# Substitutions across a minibinder's interface with MabA

The starting design was an 86-residue minibinder that laid its first helix against 3-oxoacyl-[acyl-carrier-protein] reductase MabA, with an acidic loop and two more helices adding contacts around it. All structures here were predicted, and the binding changes came from a computational model's assessment of them, not from measurement.

Target sequence: MGSRFESKVVLITGATSGVGAAVARRVAAEGGAVVLGARGKEVGDRMTEELRASGGRAIFVPTDVTVEADVERLTAAAVHEFGRLDAAFNNAGAVNAFGDIESIDESGWRADLELNLTSVYYGLRHQVPALAASGGGAILNNASNLGVVGMGQVAPYVAAKHGVIGLTRAVALEAAGRGVRVNAVVSGAVDTPAFRNSMGATPEGEATIAALHPLGRIAAPDEIAAFCAFLLSDEAAFVTGAALAIDGGFTAR

Starting binder: MTLPELMMQFWVMIQGPDDDDADPPEDLKKKAELLLDFFYKVKKNAKDDEDVTEEEVEFVIKLVKQFMKKYGLDDDDDDDFRRRRR

Folding the sequences together gives this model.
């Protein structure tokens, strides 16, 4: 039971499921206040109640990361409710456009860039000043393994996630003098309910995805969260501008 | 294309709703249908693709269909309705 986030305020997008929820729970368990940004109000309110019942401090702010005003309001809420912002995890993302490059229309291209790249720009734009005003801190962006390798039929997502790494590097250089670190995480397959209801529905399906990871398995959400929490904490004080893999060796090949 | 690549496409397409706006309904259904449309094309061409067999593609198609059933994305009422029409 650590106190690594005692007196710290951490903002998380995509916060109510998967890796985002695991990071939120980890930060709260280590003494941090969590500011949960996601679109689903009912799920967000329930998660806030659960964190509070366990002794944690949390608020939920309905947030569409493709709407800059929502991202600004989420950031302002952290400062309003807890008086500071110490870290942010820009984790929201999804793939919506699928097909060969000539079959993906412009609206699908724009939607996936907006959700997966522009949303991180909105986050950085409002978070860096708020962190600096609080004496510094850390930002972590979820770039996916598709931020460093490609995959056919999902070109807009791949382009967006590669762009997140470029954005991470550029903003890290700008923000370093103000005590703000900026990094990206590159993850492999993660054991979520969606995985269990798809590839993990059969032993053969699970084994096929697991084999793509030299460690021979997919990641538990909690082990991704442990790595993310380290990067968001003061223990990672010399880490900035990095694209950091936690992927069981997937991208080492 | 290989079987692991087809399965990674499936995983990537459904992992995005970590944002929690997703109830699984019509957006996940649209994604599953896009995947099925593509996978049926891959199956049709499997003889010309030395990296994947028809049986391997059918396995992934079956996984997508099972996913749709588990998430309530298949048309239980439509299936009953279509059977009665036949």
């Amino acid at each position: 039971m650590g106190s690594r986030f005692e007196s710290k305020v951490v903002l998380i997008t995509g916060a109510t499921s998967g890796v985002g929820a695991a990071v939120a729970r980890r930060v709260a368990a280590e003494g941090g206040a969590v500011v949960l940004g996601a679109r689903g109000k009912e799920v967000g309110d329930r998660m806030t109640e659960e964190l509070r019942a366990s002794g944690g401090r949390a608020i939920f702010v309905p947030t569409d990361v493709t709407v800059e005003a929502d991202v600004e309001r989420l950031t302002a809420a952290a400062v309003h409710e807890f008086g500071r912002l110490d870290a942010a995890f820009n984790n929201a993302g999804a793939v919506n456009a699928f097909g060969d490059i000539e079959s993906i229309d412009e609206s699908g291209w724009r939607a996936d860039l907006e959700l997966n790249l522009t949303s991180v720009y909105y986050g950085l734009r409002h978070q860096v000043p708020a962190l600096a005003a609080s004496g510094g801190g850390a930002i972590l962006n979820n770039a996916s393994n598709l931020g460093v390798v490609g995959m056919g039929q999902v070109a807009p997502y791949v382009a967006a996630k590669h762009g997140v790494i470029g954005l991470t590097r550029a903003v890290a250089l700008e923000a370093a003098g103000r005590g703000v670190r900026v990094n990206a995480v590159v993850s492999g397959a993660v054991d979520t309910p969606a995985f269990r209801n798809s590839m993990g529905a059969t032993p053969e399906g699970e084994a096929t995805i697991a084999a793509l990871h030299p460690l021979g398995r997919i990641a538990a959400p909690d082990e991704i969260a442990a790595f993310c929490a380290f990067l968001l904490s003061d223990e990672a004080a010399f880490v900035t501008g990095a694209a950091l893999a936690i992927d069981g060796g997937f991208t080492a090949r | 294309m290989t079987l692991p690549e087809l399965m990674m496409q499936f995983w990537v397409m459904i992992q995005g709703p970590d944002d929690d706006d997703a109830d699984p309904p019509e957006d996940l259904k649209k994604k599953a249908e896009l995947l099925l449309d593509f996978f049926y094309k891959v199956k049709k061409n499997a003889k010309d693709d030395e990296d994947v067999t028809e049986e391997e593609v059918e396995f992934v198609i079956k996984l997508v269909k099972q996913f749709m059933k588990k998430y309530g994305l298949d048309d239980d009422d439509d299936d009953d309705f279509r059977r009665r029409r036949r």

## The first helix and its third-helix flank

The first candidate put glycine in place of Pro4 and alanine in place of Ile14, and was predicted to bind worse than the start. These first-helix residues had rested on the target, Pro4 on Thr208 and Leu212 and Ile14 on Ala194. Their smaller replacements hardly reached those partners, so either loss could have mattered.

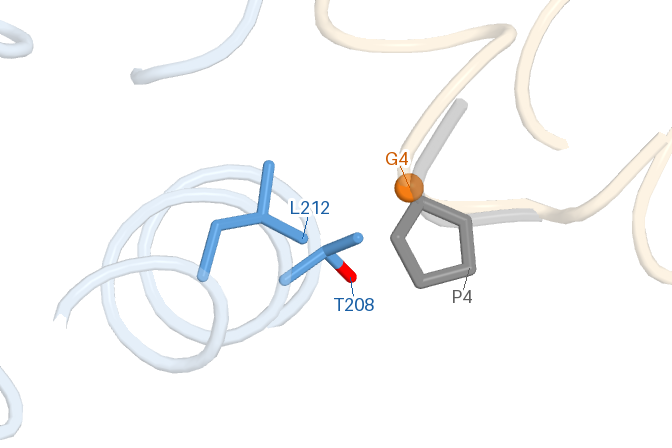
Glycine in place of Pro4 by target Thr208 and Leu212, with the old side chain gray, the new residue orange and the target blue. Dashes in these pictures mark polar contacts in a single prediction; some don't hold up in repeat predictions, and the text doesn't count them.

Leucine in place of Phe59 with alanine in place of Phe67, both in the third helix, was strongly disfavored by the calculation. Phe59 had covered target Glu204 and Gly205, whereas leucine only grazed Glu204. Position 67 traded target Asn197 for Ser198. Losing broad aromatic surfaces was a plausible cost.

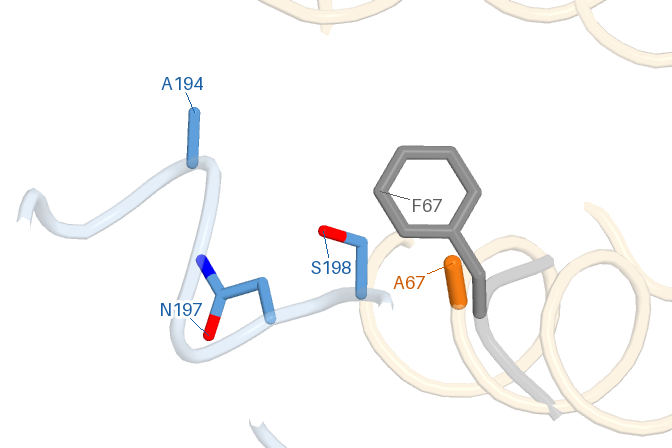
Alanine in place of Phe67, with target Ala194, Asn197 and Ser198.

Histidine in place of Pro4 was inferior by the score. It kept target Leu212 but lost Thr208, and binder Met8 came off target Ile209. Proline's compact ring apparently fitted this spot better than a larger, polar one.

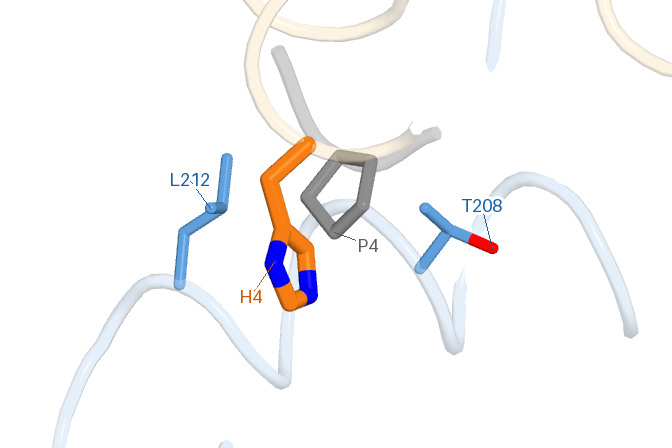
Histidine in place of Pro4, with target Thr208 and Leu212.

The calculation also disfavored isoleucine in place of Phe10 with alanine in place of Pro17. Phe10 had spanned target Ser198 and Met199, but isoleucine reached only Met199, and binder Tyr71 lost its hydrogen bond to target Asn197. Loop position 17 stayed marginal, and new contacts from neighboring Asp18 evidently did not compensate.

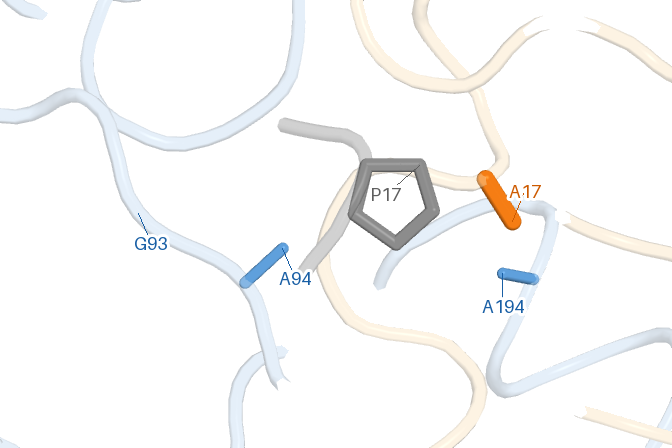
Alanine in place of Pro17, with target Gly93, Ala94 and Ala194.

## Around target Phe98 and the end of the first helix

Arginine in place of Gln9 with valine in place of Pro17 was predicted to bind better, and became the current lead. Like glutamine, arginine lay against target Phe98 and Met151 and hydrogen-bonded to Gln153, though a bond to the Gly152 backbone was absent in this model. Pro17 had skimmed target Gly93 and Ala94, while valine settled on Ala194, a reasonable nonpolar match. The pose shifted, and the acidic loop gained hydrogen bonds to target Thr16 and Gly18. Neither substitution could be credited alone.

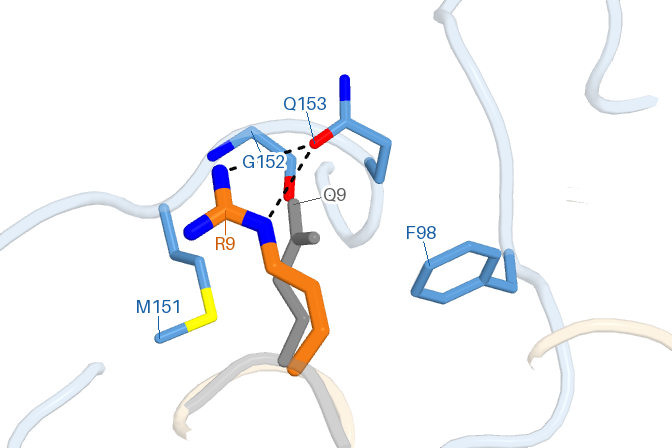
Arginine in place of Gln9, with target Phe98, Met151, Gly152 and Gln153.

Against that lead, leucine in place of Val12 with phenylalanine in place of Leu34 was far inferior by the score. Leu12 kept target Val95 and Leu146 but exchanged Met151 and Tyr157 for Val154. Target Phe98 lost contact with binder position 34, in the second helix, and with Arg9 and Met13. The added bulk may have disrupted a snug patch.

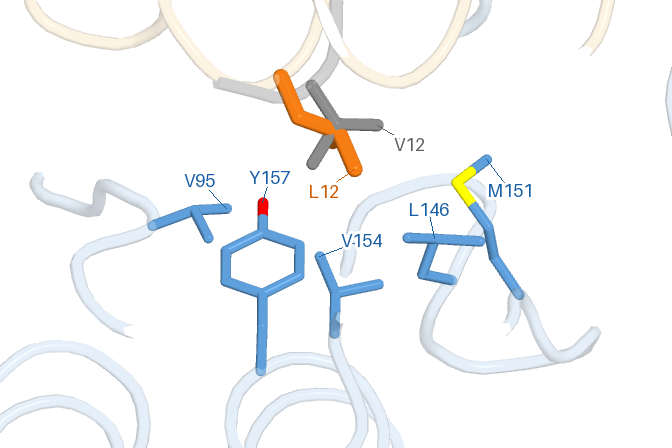
Leucine in place of Val12, with target Val95, Leu146, Met151, Val154 and Tyr157.

Asparagine in place of Gly16 was favored by the calculation and joined the current lead. At the end of the first helix, glycine had only brushed target Ser17 and Gly93, while asparagine rested on Ala94. Binder Trp11 also gained target Ala194 and Phe195 while losing Gly188. The new side chain probably filled unused space, and may have steadied the backbone.

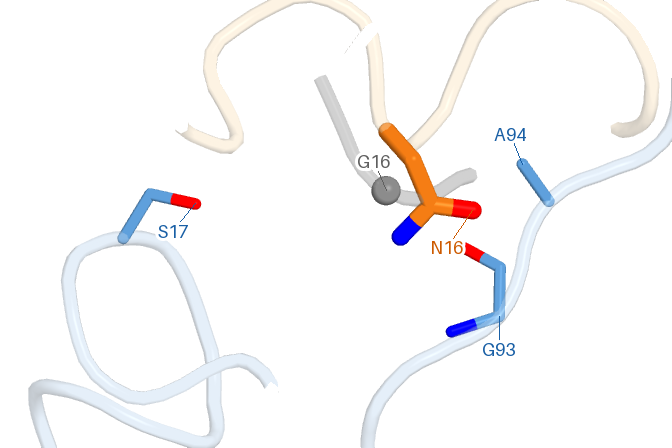
Asparagine in place of Gly16, with target Ser17, Gly93 and Ala94.

Lysine in place of Leu34 left predicted binding about the same and was not kept. Lysine scarcely met target Phe98, suggesting that leucine's contact with that ring was dispensable.

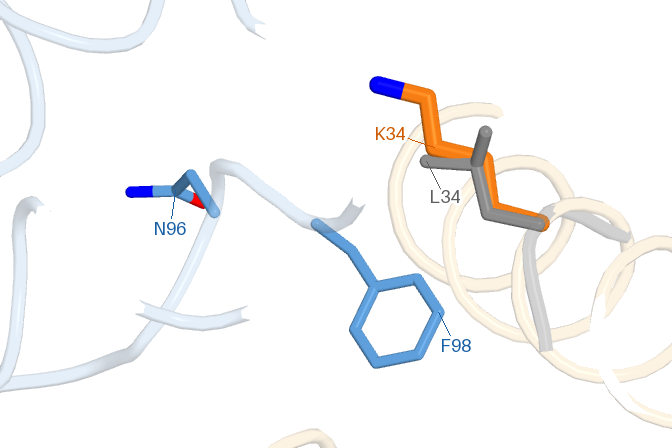
Lysine in place of Leu34, with target Asn96 and Phe98.

## The third helix and the acidic loop

Leucine in place of Phe59 with histidine in place of Phe67 was predicted to bind worse. Leucine again gave up target Gly205 and most of its contact with Glu204. Histidine sat closer to target Asn197 and Ser198 than phenylalanine had, but binder Val17 and Asp18 left target Ala194. Position 59 was a suspect, though it was not changed alone.

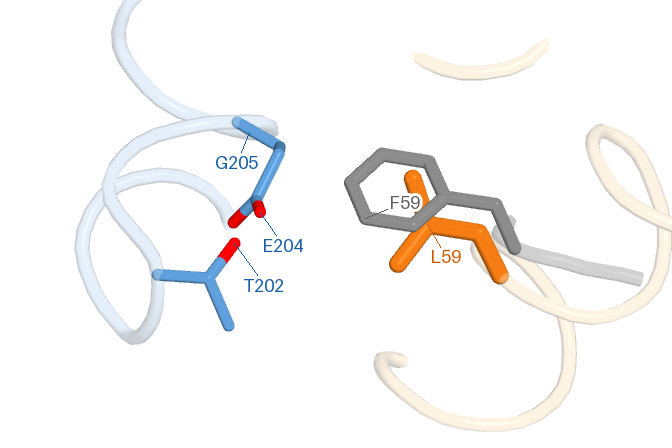
Leucine in place of Phe59, with target Thr202, Glu204 and Gly205.

Aspartate in place of Ala22 with asparagine in place of Gln66 came out about level, leaving the current lead unchanged. Position 22 swapped a backbone hydrogen bond to target Arg39 for contact with Gly40. Binder Asp23 gained a salt bridge to that arginine, perhaps offsetting the loop's lost bonds. Position 66 remained at the fringe of target Ala201.

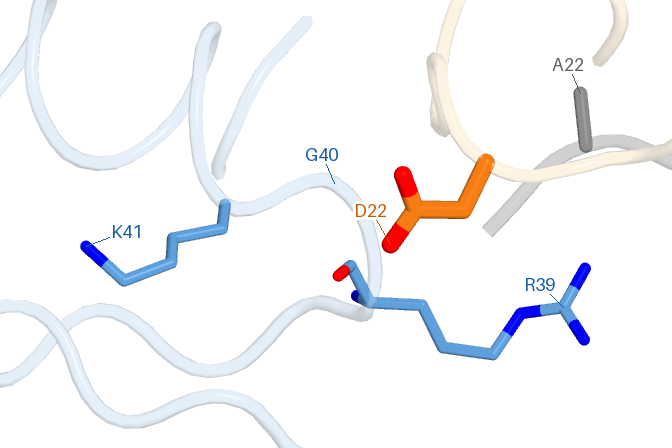
Aspartate in place of Ala22 near target Arg39, Gly40 and Lys41, with the old binder laid onto the new pose.

The calculation was indifferent to isoleucine in place of Lys70, which was not retained. Both side chains leaned on target Asn197, so the charge seemed unnecessary.

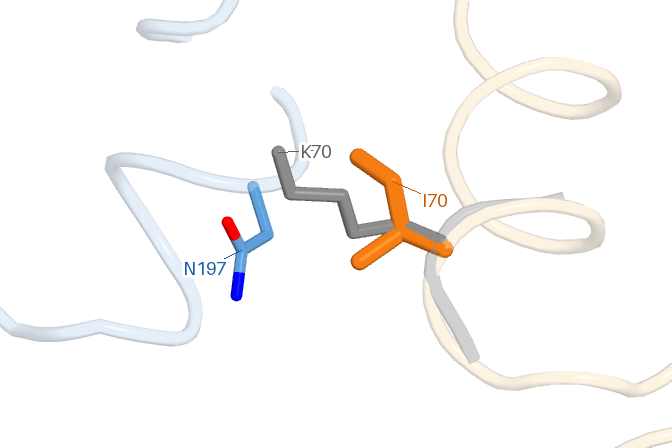
Isoleucine in place of Lys70, with target Asn197.

## The nonpolar core and its rim

Arginine in place of Met7 was predicted to bind far worse. Methionine had nestled among target Met199, Gly205, Thr208 and Ile209. The candidate could not be placed reliably, so its contacts were unknown, but a charge in that largely nonpolar site was the likely problem.

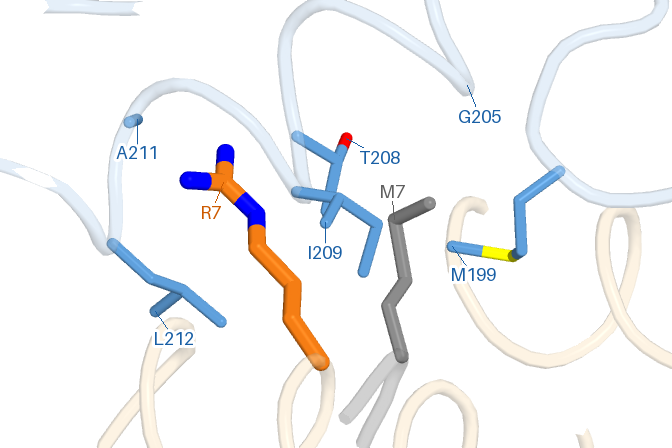
Arginine in place of Met7, with target Met199, Gly205, Thr208 and Ile209.

Isoleucine in place of Lys70 with glutamate in place of Arg83 roughly tied with the current lead, which stayed. Position 70 still met target Asn197, and position 83, in the fourth helix, had no consistent partner with either charge.

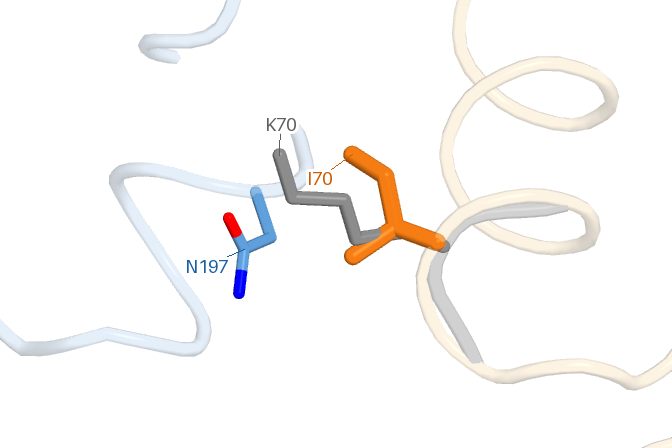
Isoleucine in place of Lys70, beside target Asn197.

Glutamate in place of Asp19 with asparagine in place of Asp21 made little difference to the score and was not carried forward. Glu19 added backbone hydrogen bonds to target Thr16. Position 21 lost its salt bridge and hydrogen bonds with target Arg39 and moved to Val43, but binder Asp23 took over the bridge. The loop's acids seemed able to cover for one another.

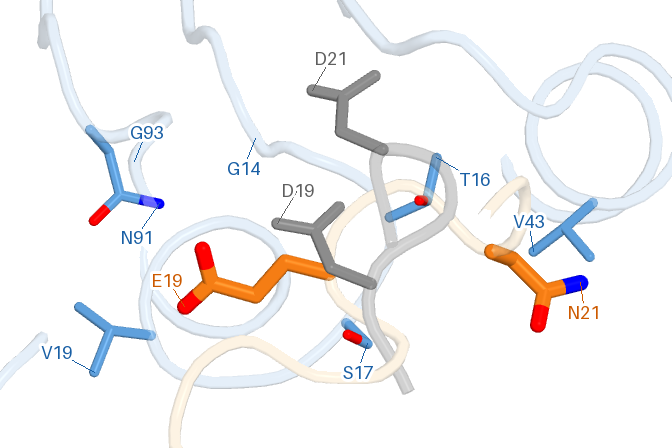
Glutamate in place of Asp19 and asparagine in place of Asp21, with target Thr16, Ser17 and Val43.

Serine in place of Val12 was disfavored by the calculation. Valine had fitted against target Val95, Leu146 and Met151, whereas serine made only glancing contacts, and binder Asp20 also lost interactions. A small hydroxyl side chain was presumably a poor match for this greasy patch.

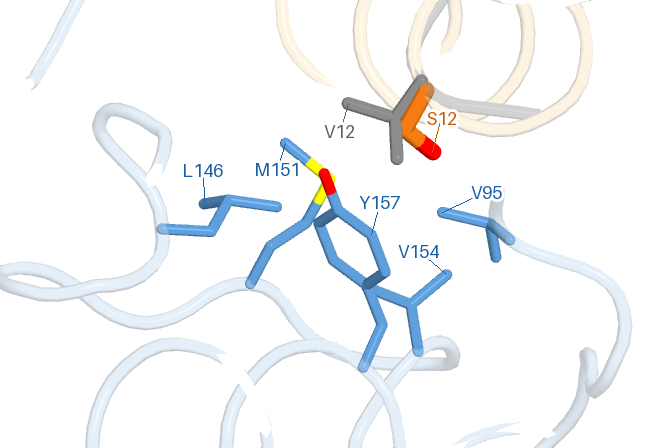
Serine in place of Val12, with target Val95, Leu146, Met151, Val154 and Tyr157.

With valine in place of Ile14, predicted binding hardly moved, and isoleucine stayed. The shorter side chain loosened the contact with target Ala194, apparently at little cost.

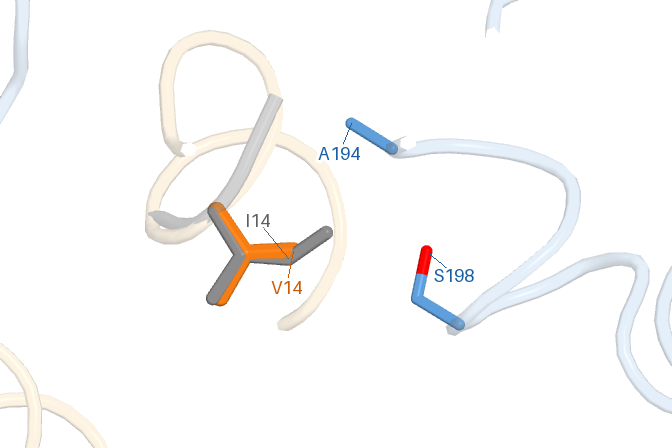
Valine in place of Ile14, with target Ala194 and Ser198.

Phenylalanine in place of Met1 with arginine in place of Phe67 was inferior by the score. Position 1 remained barely within reach of target Gln153. Arginine pressed closer to target Asn197, but the binder's loop lost contacts with target Ala194 and Ser17 as its Asp19 bonded to Asn197. That rearrangement may have been the cost.

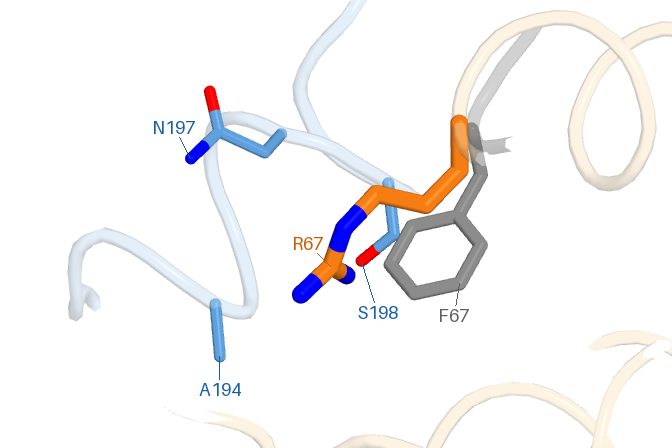
Arginine in place of Phe67, with target Ala194, Asn197 and Ser198.

Phenylalanine in place of Leu34 with glutamate in place of Leu63 was predicted to bind worse. Position 34 kept target Phe98, and third-helix position 63 stayed loosely beside target Ser198 and Thr202. The acidic loop shed some interactions, but the contacts at the substituted sites did not explain the result.

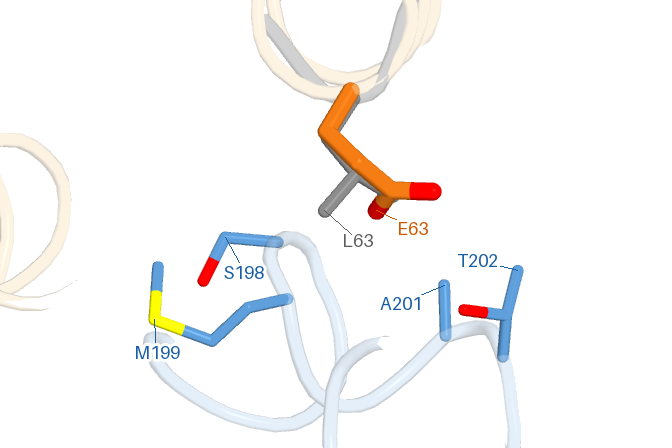
Glutamate in place of Leu63, with target Ser198, Met199, Ala201 and Thr202.

## The interface as a whole

The best design carried arginine in place of Gln9, asparagine in place of Gly16 and valine in place of Pro17. It was predicted to bind far better than the start, with a confidently modelled interface.

Final binder: MTLPELMMRFWVMIQNVDDDDADPPEDLKKKAELLLDFFYKVKKNAKDDEDVTEEEVEFVIKLVKQFMKKYGLDDDDDDDFRRRRR

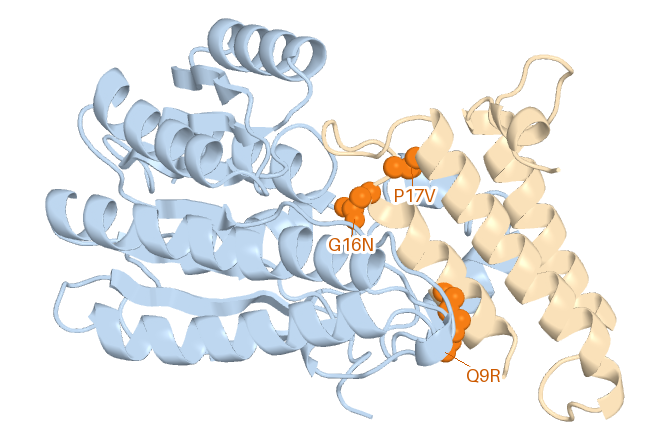
The final complex, with the target pale blue, the binder pale orange and the side chains that differ from the start as orange spheres.

The predictions favored a largely nonpolar first helix: compact Pro4 on target Thr208 and Leu212, uncharged Met7 by target Met199 and Ile209, and Val12 against target Val95, Leu146 and Met151. Binder Met8, Phe10, Trp11 and Met13 completed that face. Gains came from Arg9 and Val17 together, and from Asn16 reaching target Ala94. Keeping the binder's aromatic Phe59 and Phe67 was also favored, although that evidence came from paired substitutions.

Binder positions 70 and 83 and the acidic loop tolerated the changes tried, as did 14 with valine and 34 with lysine. The predictions argued against arginine at 7, serine at 12, histidine at 4, and enlarging 12 and 34 together.